# Designing a binder against a tyrosine and its small neighbours: the Rap1a immunity protein domain

The most distinctive feature of this site was an exposed tyrosine on a helix of the target. Just beyond it came two glycines and an alanine, so a large aromatic ring stood next to a stretch with almost no side chains. The target was a Rap1a immunity protein domain-containing protein from Gammaproteobacteria, and the sequence shown may be one domain of it.

Target sequence: MNVRLLATTLVTLLLTLHATSAIALTMKQVSDICHSSSSECSDHPIIRAYVGGALDLLATLDERTDYLGKVYCKKPKELFDVPTIIRFMELRSEQYATDNAMLVLVRYLEEHGGCKP

The tyrosine is Y50, and its small neighbours are G52, G53 and A54. Greasy residues lay on either side: I33, P45 and I46 towards one end, L57, T60 and L61 towards the other. Charge was supplied by R48, D56 and R64.

The binder was a helical miniprotein of 75 residues.

Starting design: SSETVKQIKKKVEYVKEAVKEVKNELEKKALYRGIFLFLIFAEMYQEQSKDPEEIKEIEKFIEELEELLEELEKM

Predicted complex (target, then binder):
Amino acid sequence: MNVRLLATTLVTLLLTLHATSAIALTMKQVSDICHSSSSECSDHPIIRAYVGGALDLLATLDERTDYLGKVYCKKPKELFDVPTIIRFMELRSEQYATDNAMLVLVRYLEEHGGCKP
Amino acid sequence: SSETVKQIKKKVEYVKEAVKEVKNELEKKALYRGIFLFLIFAEMYQEQSKDPEEIKEIEKFIEELEELLEELEKM
């Protein structure tokens, strides 16, 4: 095996490692999914499943730990109105276009979690 | 039985329909992540349950969610 073939393999592996990094969707990517449909973003079945799944994990973590303790002081199940959260995220999509969409979701919880008026 | 089991059932039905709406790789990625996180919730709720009928019902839903994740991987 020659040096150039080995070097090519290493470069490909490094690029693959960067491409396989597990990162959340950006708000732009969420917005792109919403705009691919004629229905409201808050009614988009894929966005509802994505946001709903993230909220389910947060409820799970909060039950096992006080993970949300500073931002969420209500029972998780009663607070999570998925369409309302999606509308909040959509209204801020241009402001946070390059941000992690889950951070925008967390901002909703910080503003509406009931810990501080 | 419980209100939580009813909500799990409704979400399983909802995500089944969402799989049919997938049109591209980004949508597949988003939906897979949503279903996977929901599956984790369902498994943890089942683990905490003391009601045998609830456990059986949730086990069926867990199997359905796992099948959906496999379906998405094959798209």

In the starting model, helix 1 of the binder placed Y14, A18 and E21 against the target's P45, while K11 formed a salt bridge with D56. A loop containing V22 and K23 led into helix 2, which ran across most of the site. There L26 met Q29 and I33, L31 met I46, L37 covered G53, A54 and L57, and M44 reached T60 and R64. E47 formed a salt bridge with R64.

Structures and outcomes alike were computed here, never measured, and whether any of these designs really binds is unknown. Each design below was compared with the baseline, meaning the best design up to that point.

## F to K at position 41, with Y to E at position 45

The complex between the target and the variant carrying both replacements was predicted to bind more tightly than the baseline, and it became the new baseline. Both positions are on helix 2 of the binder. F41 had rested against the target's D56; K41 kept that contact and added T60. Y45 had no steady partner, and E45 came close to the target's E63, a residue of like charge. Nearby, F38 now touched D56, I40 touched L57 and M44 touched L61. A plausible reason is that a positive lysine suits the negative D56 better than a phenylalanine does, but the two replacements came together and the gain cannot be assigned to either.

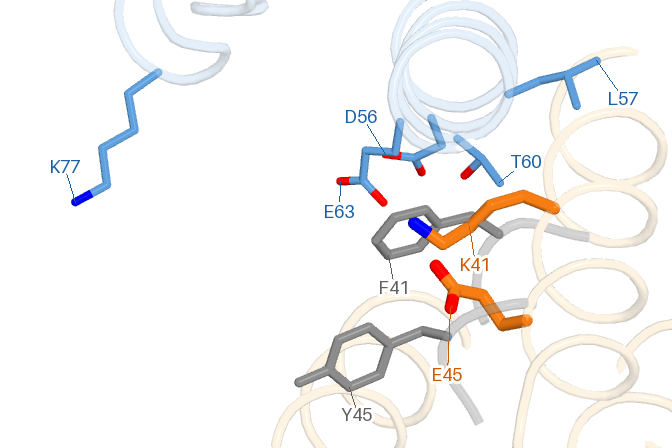
F41K and Y45E on the binder, with the old side chains in gray, the new ones in orange and the target's D56, L57, T60, E63 and K77 in blue. The close-ups each come from a single predicted structure, whose polar contacts are dashed; a bond that most other predictions lack is treated as absent in the text.

## A to L at position 18, with M to F at position 44

Predicted effect on affinity of this pair: detrimental. The baseline was kept. Position 18 is on helix 1, where both alanine and leucine lay against the target's P45. Position 44 is on helix 2, where phenylalanine touched the same T60, L61 and R64 as methionine had. The losses were elsewhere: Y14 gave up its hydrogen bond and its packing with R48, and E21 left P45. The added bulk may have shifted helix 1, though the model does not show which replacement was responsible.

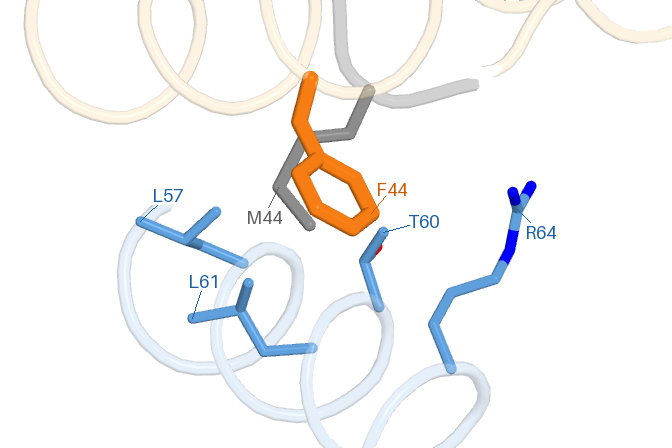
M44F on the binder, with the target's L57, T60, L61 and R64.

## L to N at position 26

Binding to the target was examined for this variant, and the predicted result was a large loss relative to the baseline, which stayed in place. L26 sits at the start of helix 2, where it had packed against the target's Q29 and I33. With N26 the model was too uncertain for any contacts to be read from it. The likely reason is polarity: asparagine is a poor match for a greasy partner such as I33.

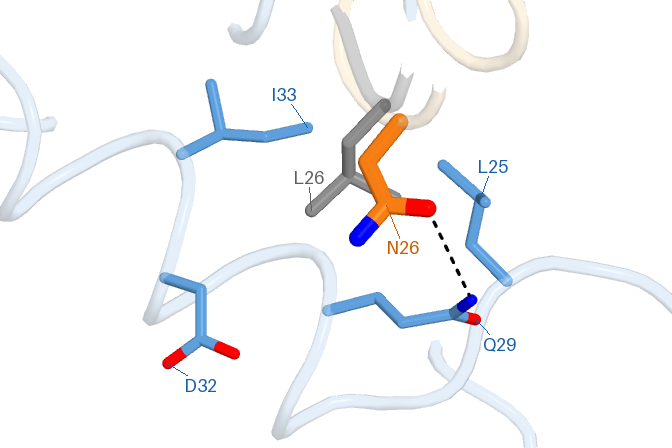
L26N on the binder, with the target's L25, Q29, D32 and I33.

## V to L at position 22, with F to I at position 38

Scored against the baseline, this variant's predicted binding was judged far worse, and the baseline did not change. V22, in the loop between helices 1 and 2, had only grazed the target's I46. F38, on helix 2, had packed against D56. Neither new side chain could be placed with any confidence, so the model offers no contacts to explain the drop. Nor can the loss be divided between the two positions.

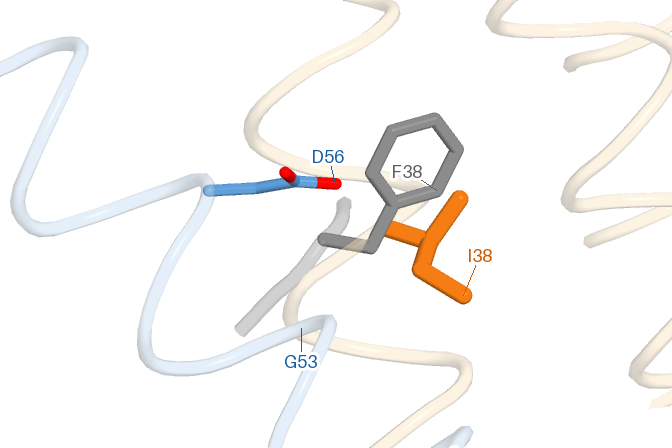
F38I on the binder, with the target's G53 and D56.

## V to F at position 22

The complex between the target and this variant was predicted to bind far less tightly than the baseline, which was retained. This design changed the loop position on its own. F22 made the same slight contact with I46 that V22 had made, so the listed contacts do not account for so large a loss. One may infer that the loop had little room for a bulky ring, but the model does not show this directly.

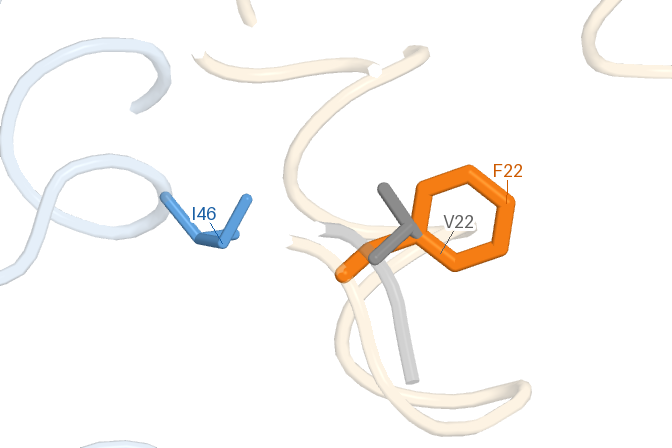
V22F, with the old binder laid onto the new pose and the target's I46 drawn.

## L to Q at position 26, with L to V at position 37

Predicted effect on affinity of this pair: strongly detrimental. The baseline was unchanged. Both residues are on helix 2. L26 had covered the target's Q29 and I33, and L37 had lain over G53 and A54. Neither replacement settled into a reliable position. Glutamine, like asparagine, brings polarity to the contact with I33, which may explain part of the loss. The contribution of valine at position 37 remains unknown.

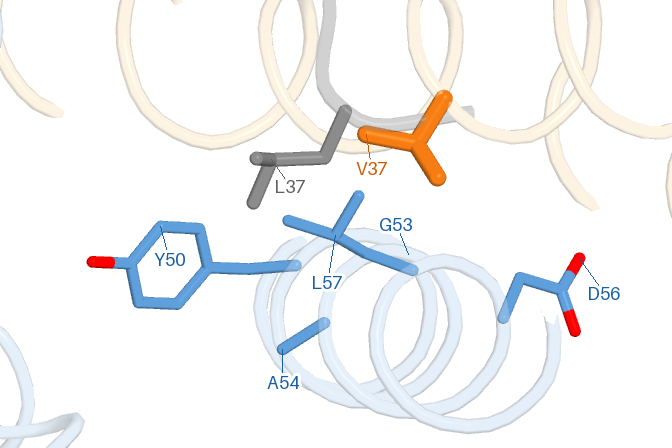
L37V on the binder, with the target's Y50, G53, A54, D56 and L57.

## I to R at position 40

Binding to the target was examined for this variant, and the predicted result was a loss relative to the baseline, which was kept. I40 sits on helix 2 facing the target's L57. R40 still touched L57, but F38 lost its contact with D56. The close approach of E45 to E63 also disappeared, which ought to have helped if anything. The probable reason is that a charged arginine is a worse partner for leucine than a nonpolar isoleucine.

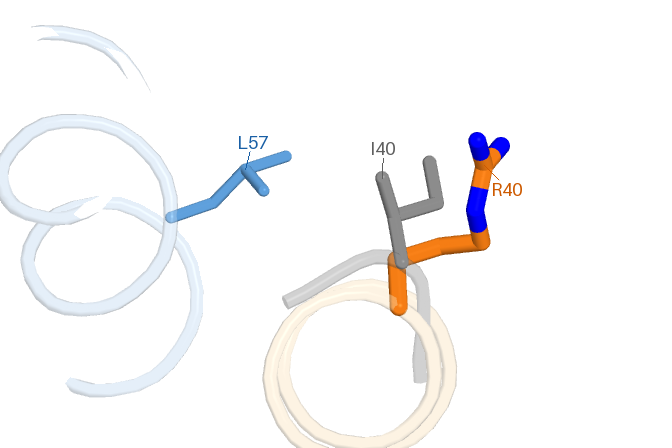
I40R on the binder, with the target's L57.

## E to N at position 27

Scored against the baseline, this variant's predicted binding was judged worse, so the baseline stayed. E27, near the start of helix 2, had packed against the target's I33 and I46 through the carbon chain below its charged group. N27 kept I46 but lost I33. Further along the helix, F38 gained G52 and G53, while I40 lost L57 and M44 lost L61. Asparagine is shorter than glutamate, which probably explains the lost reach to I33.

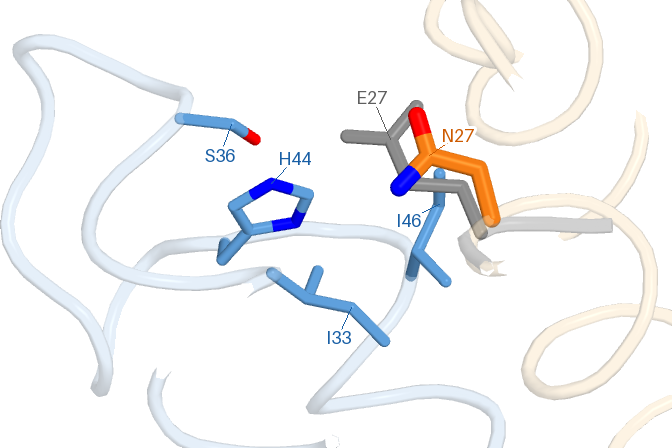
E27N on the binder, with the target's I33, S36, H44 and I46.

## V to I at position 22

The complex between the target and this variant was predicted to bind less tightly than the baseline, which was carried forward. I22 grazed the target's I46 just as V22 had. Elsewhere the changes were mixed. K11 now packed against D56, and the R33 side chain formed a hydrogen bond to the backbone of A22 in the target. Against that, F38 lost D56 and M44 lost L61. Isoleucine is only slightly larger than valine and equally greasy, so the side chain's own contact does not explain the result.

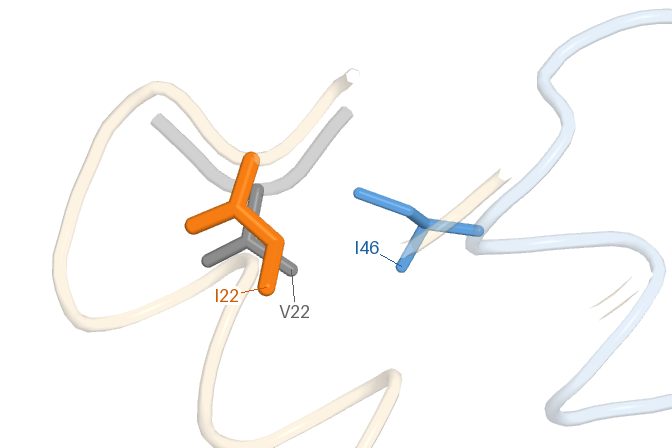
V22I on the binder, with the target's I46.

## V to Y at position 22

Predicted effect on affinity of this replacement: detrimental. The baseline was unchanged. Tyrosine brought an aromatic ring with a polar tip to the same loop, yet Y22 only brushed I46, as valine had. No other contact changed noticeably, and the model gives no clear reason for the loss.

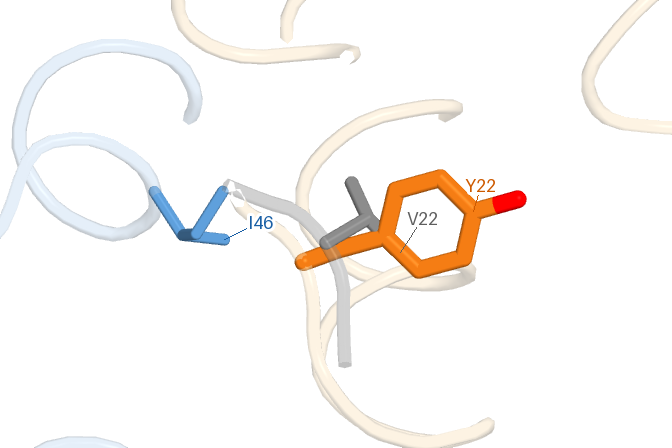
V22Y on the binder, with the target's I46.

## F to Q at position 36, with K to F at position 41

Binding to the target was examined for this pair, and the predicted result was a loss relative to the baseline, which remained. Both positions are on helix 2. Neither F36 nor Q36 had a steady partner on the target. K41 had touched D56 and T60, whereas F41 kept only D56. F38 also lost D56, and M44 lost L61. Removing a positive charge beside D56 may have contributed, but glutamine at position 36 changed at the same time, so the cause is not isolated.

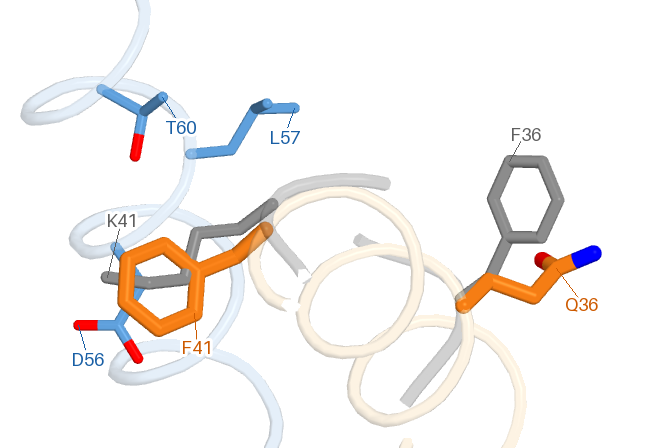
K41F and F36Q on the binder, with the target's D56, L57 and T60.

## G to L at position 34

Scored against the baseline, this variant's predicted binding was judged far worse, and the baseline was kept. G34 sits on helix 2, lightly touching the target's A49, Y50 and G53. With no side chain of its own, it let the two helices lie close together. L34 produced no dependable placement. The natural inference is one of size: leucine needs space that glycine had left to the target.

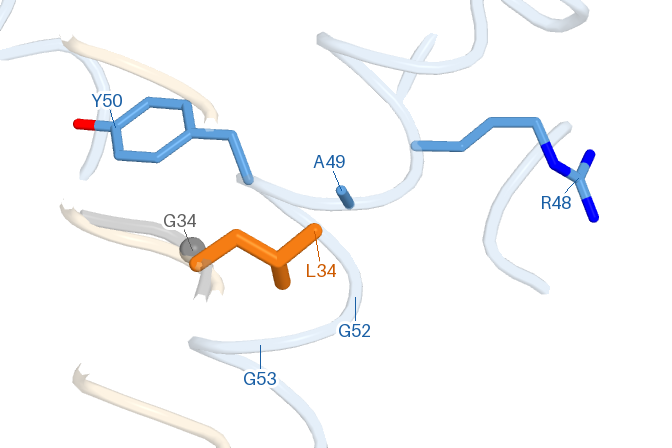
G34L, with the variant laid onto the earlier design's pose and the target's R48, A49, Y50, G52 and G53 drawn.

## L to M at position 37

The complex between the target and this variant was predicted to bind more tightly than the baseline, and it became the new baseline. L37, on helix 2, had packed against the target's G53 and A54. M37 kept both and added Y50 and L57, although Q48 lost its contact with R64. Methionine is longer and more flexible than leucine while still nonpolar, which probably let it touch more of this surface.

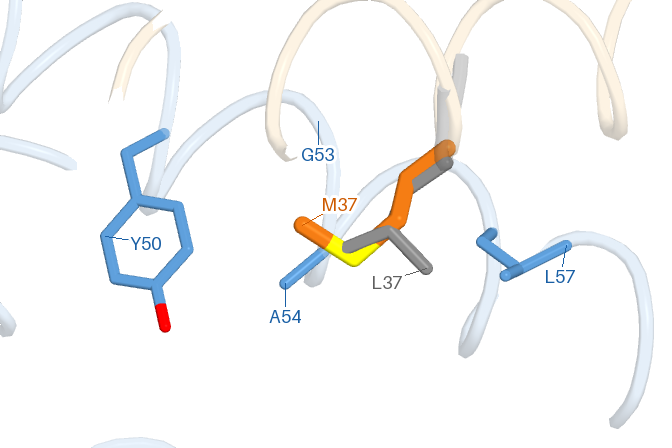
L37M on the binder, with the target's Y50, G53, A54 and L57.

## I to V at position 40

Predicted effect on affinity of this replacement: none expected. The baseline therefore stayed as it was. I40 had packed against the target's L57, while V40, being smaller, only skimmed it. F36 meanwhile picked up a contact with the target's L15. Valine kept the position nonpolar, which may be why the weaker contact cost so little.

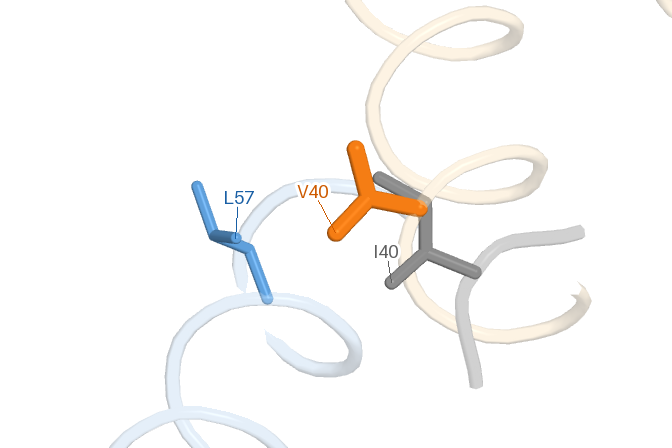
I40V on the binder, with the target's L57.

## G to L at position 34, on the newer baseline

Binding to the target was examined for this variant, now with M37 in the background, and the predicted result was again a large loss relative to the baseline, which was retained. G34 still lay lightly against A49, Y50 and G53, and L34 again had no trustworthy placement. The same inference about size applies, since M37 did not make leucine tolerable here.

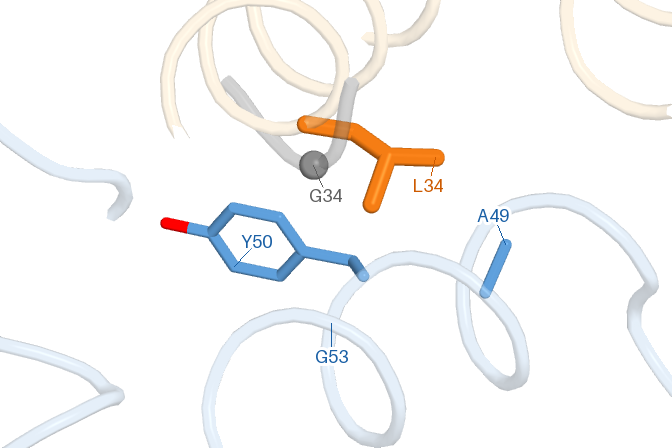
G34L on the binder, with the target's A49, Y50 and G53.

## M to L at position 44

Scored against the baseline, this variant's predicted binding was judged better, and it became the new baseline. M44, towards the far end of helix 2, had packed against the target's T60 and R64. L44 kept both, and its backbone now formed a hydrogen bond to R64. The R33 side chain gained a hydrogen bond to the backbone of S21, while E27 lost one to S36. Both side chains are nonpolar, so the gain may owe more to these small adjustments than to any new kind of chemistry.

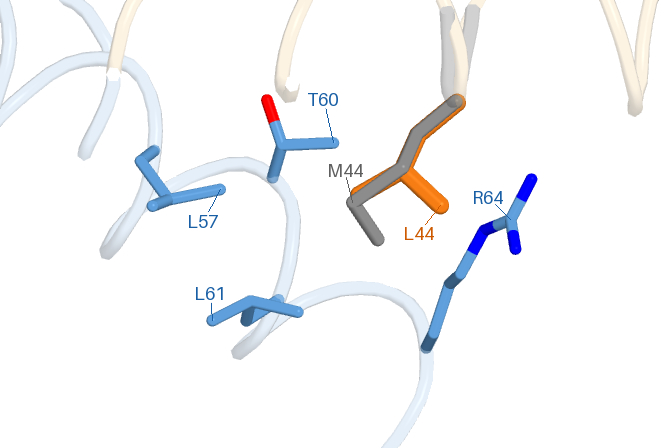
M44L on the binder, with the target's L57, T60, L61 and R64.

## E to L at position 21

The complex between the target and this variant was predicted to bind about as tightly as the baseline, which was not replaced. E21, at the end of helix 1, had rested against the target's P45, and L21 did the same. V22 next door lost its packing on I46. Leucine is greasier than glutamate and might have been expected to suit proline, but the contact was already there and no clear advantage appeared.

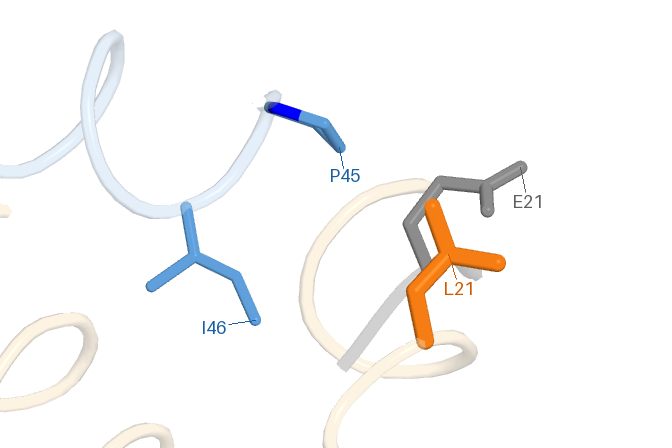
E21L on the binder, with the target's P45 and I46.

## E to D at position 54

Predicted effect on affinity of this replacement: essentially none expected. The baseline stood. Position 54 is on helix 3, away from the target, and neither glutamate nor aspartate had a steady partner there. The charge was also unchanged, so parity is unsurprising.

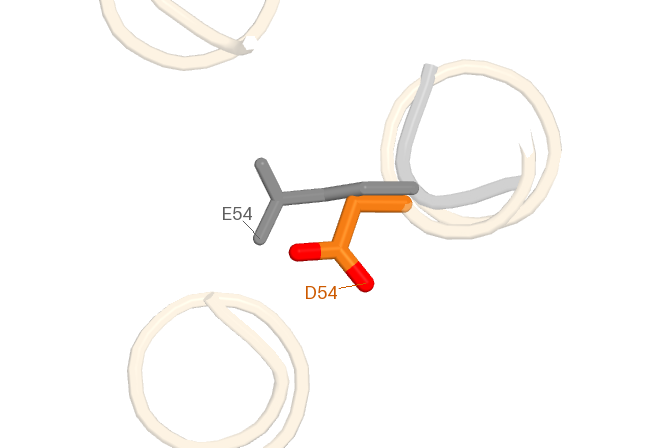
E54D on the binder, with no target residue close enough to be drawn.

## The best design

The best design overall was the one that reached the baseline with M to L at position 44. It carried K41, E45, M37 and L44, and was predicted to bind far better than the starting design.

Final design: SSETVKQIKKKVEYVKEAVKEVKNELEKKALYRGIFMFLIKAELEQEQSKDPEEIKEIEKFIEELEELLEELEKM

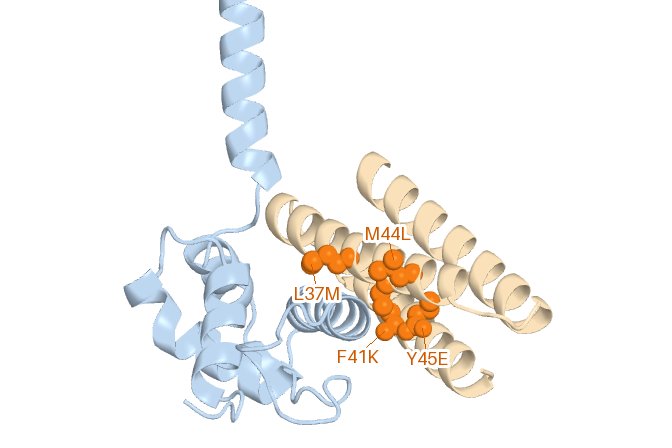
The whole final complex, with the target in pale blue, the binder in pale orange and the side chains that differ from the start as orange spheres.

## What this target wants from a binder

The predictions favor a helix laid across Y50 and its small neighbours, with nonpolar side chains along most of its length. Position 26 favors leucine against I33: asparagine alone was predicted to do great harm, and glutamine did so as part of a pair. Position 37 favors methionine, which reached Y50, G53, A54 and L57 together. Position 44 favors leucine over methionine beside T60 and R64; phenylalanine there was tried only alongside another replacement. Position 40 should stay nonpolar against L57, where valine matched isoleucine and arginine did not.

Position 34 favors glycine, since leucine failed badly in the predictions on two different backgrounds. Position 22 favors valine: isoleucine, phenylalanine and tyrosine were each predicted to be worse alone, for reasons the contacts do not reveal.

Charge belongs at the edges. Lysine at position 41 suits D56 and T60, though it was tested only in pairs. Glutamate at position 27 was preferred to asparagine. The modelled salt bridges from K11 to D56 and from E47 to R64, and the hydrogen bond from Y14 to R48, look worth keeping, although none of those residues was itself replaced. E45 remains an open question, because it arrived with K41 and could sit near the like-charged E63.

What the predictions advise against is polarity facing I33, a charge facing L57, and extra bulk at positions 22 and 34. Positions 21 and 54 appear more forgiving, judging by the single replacement tried at each.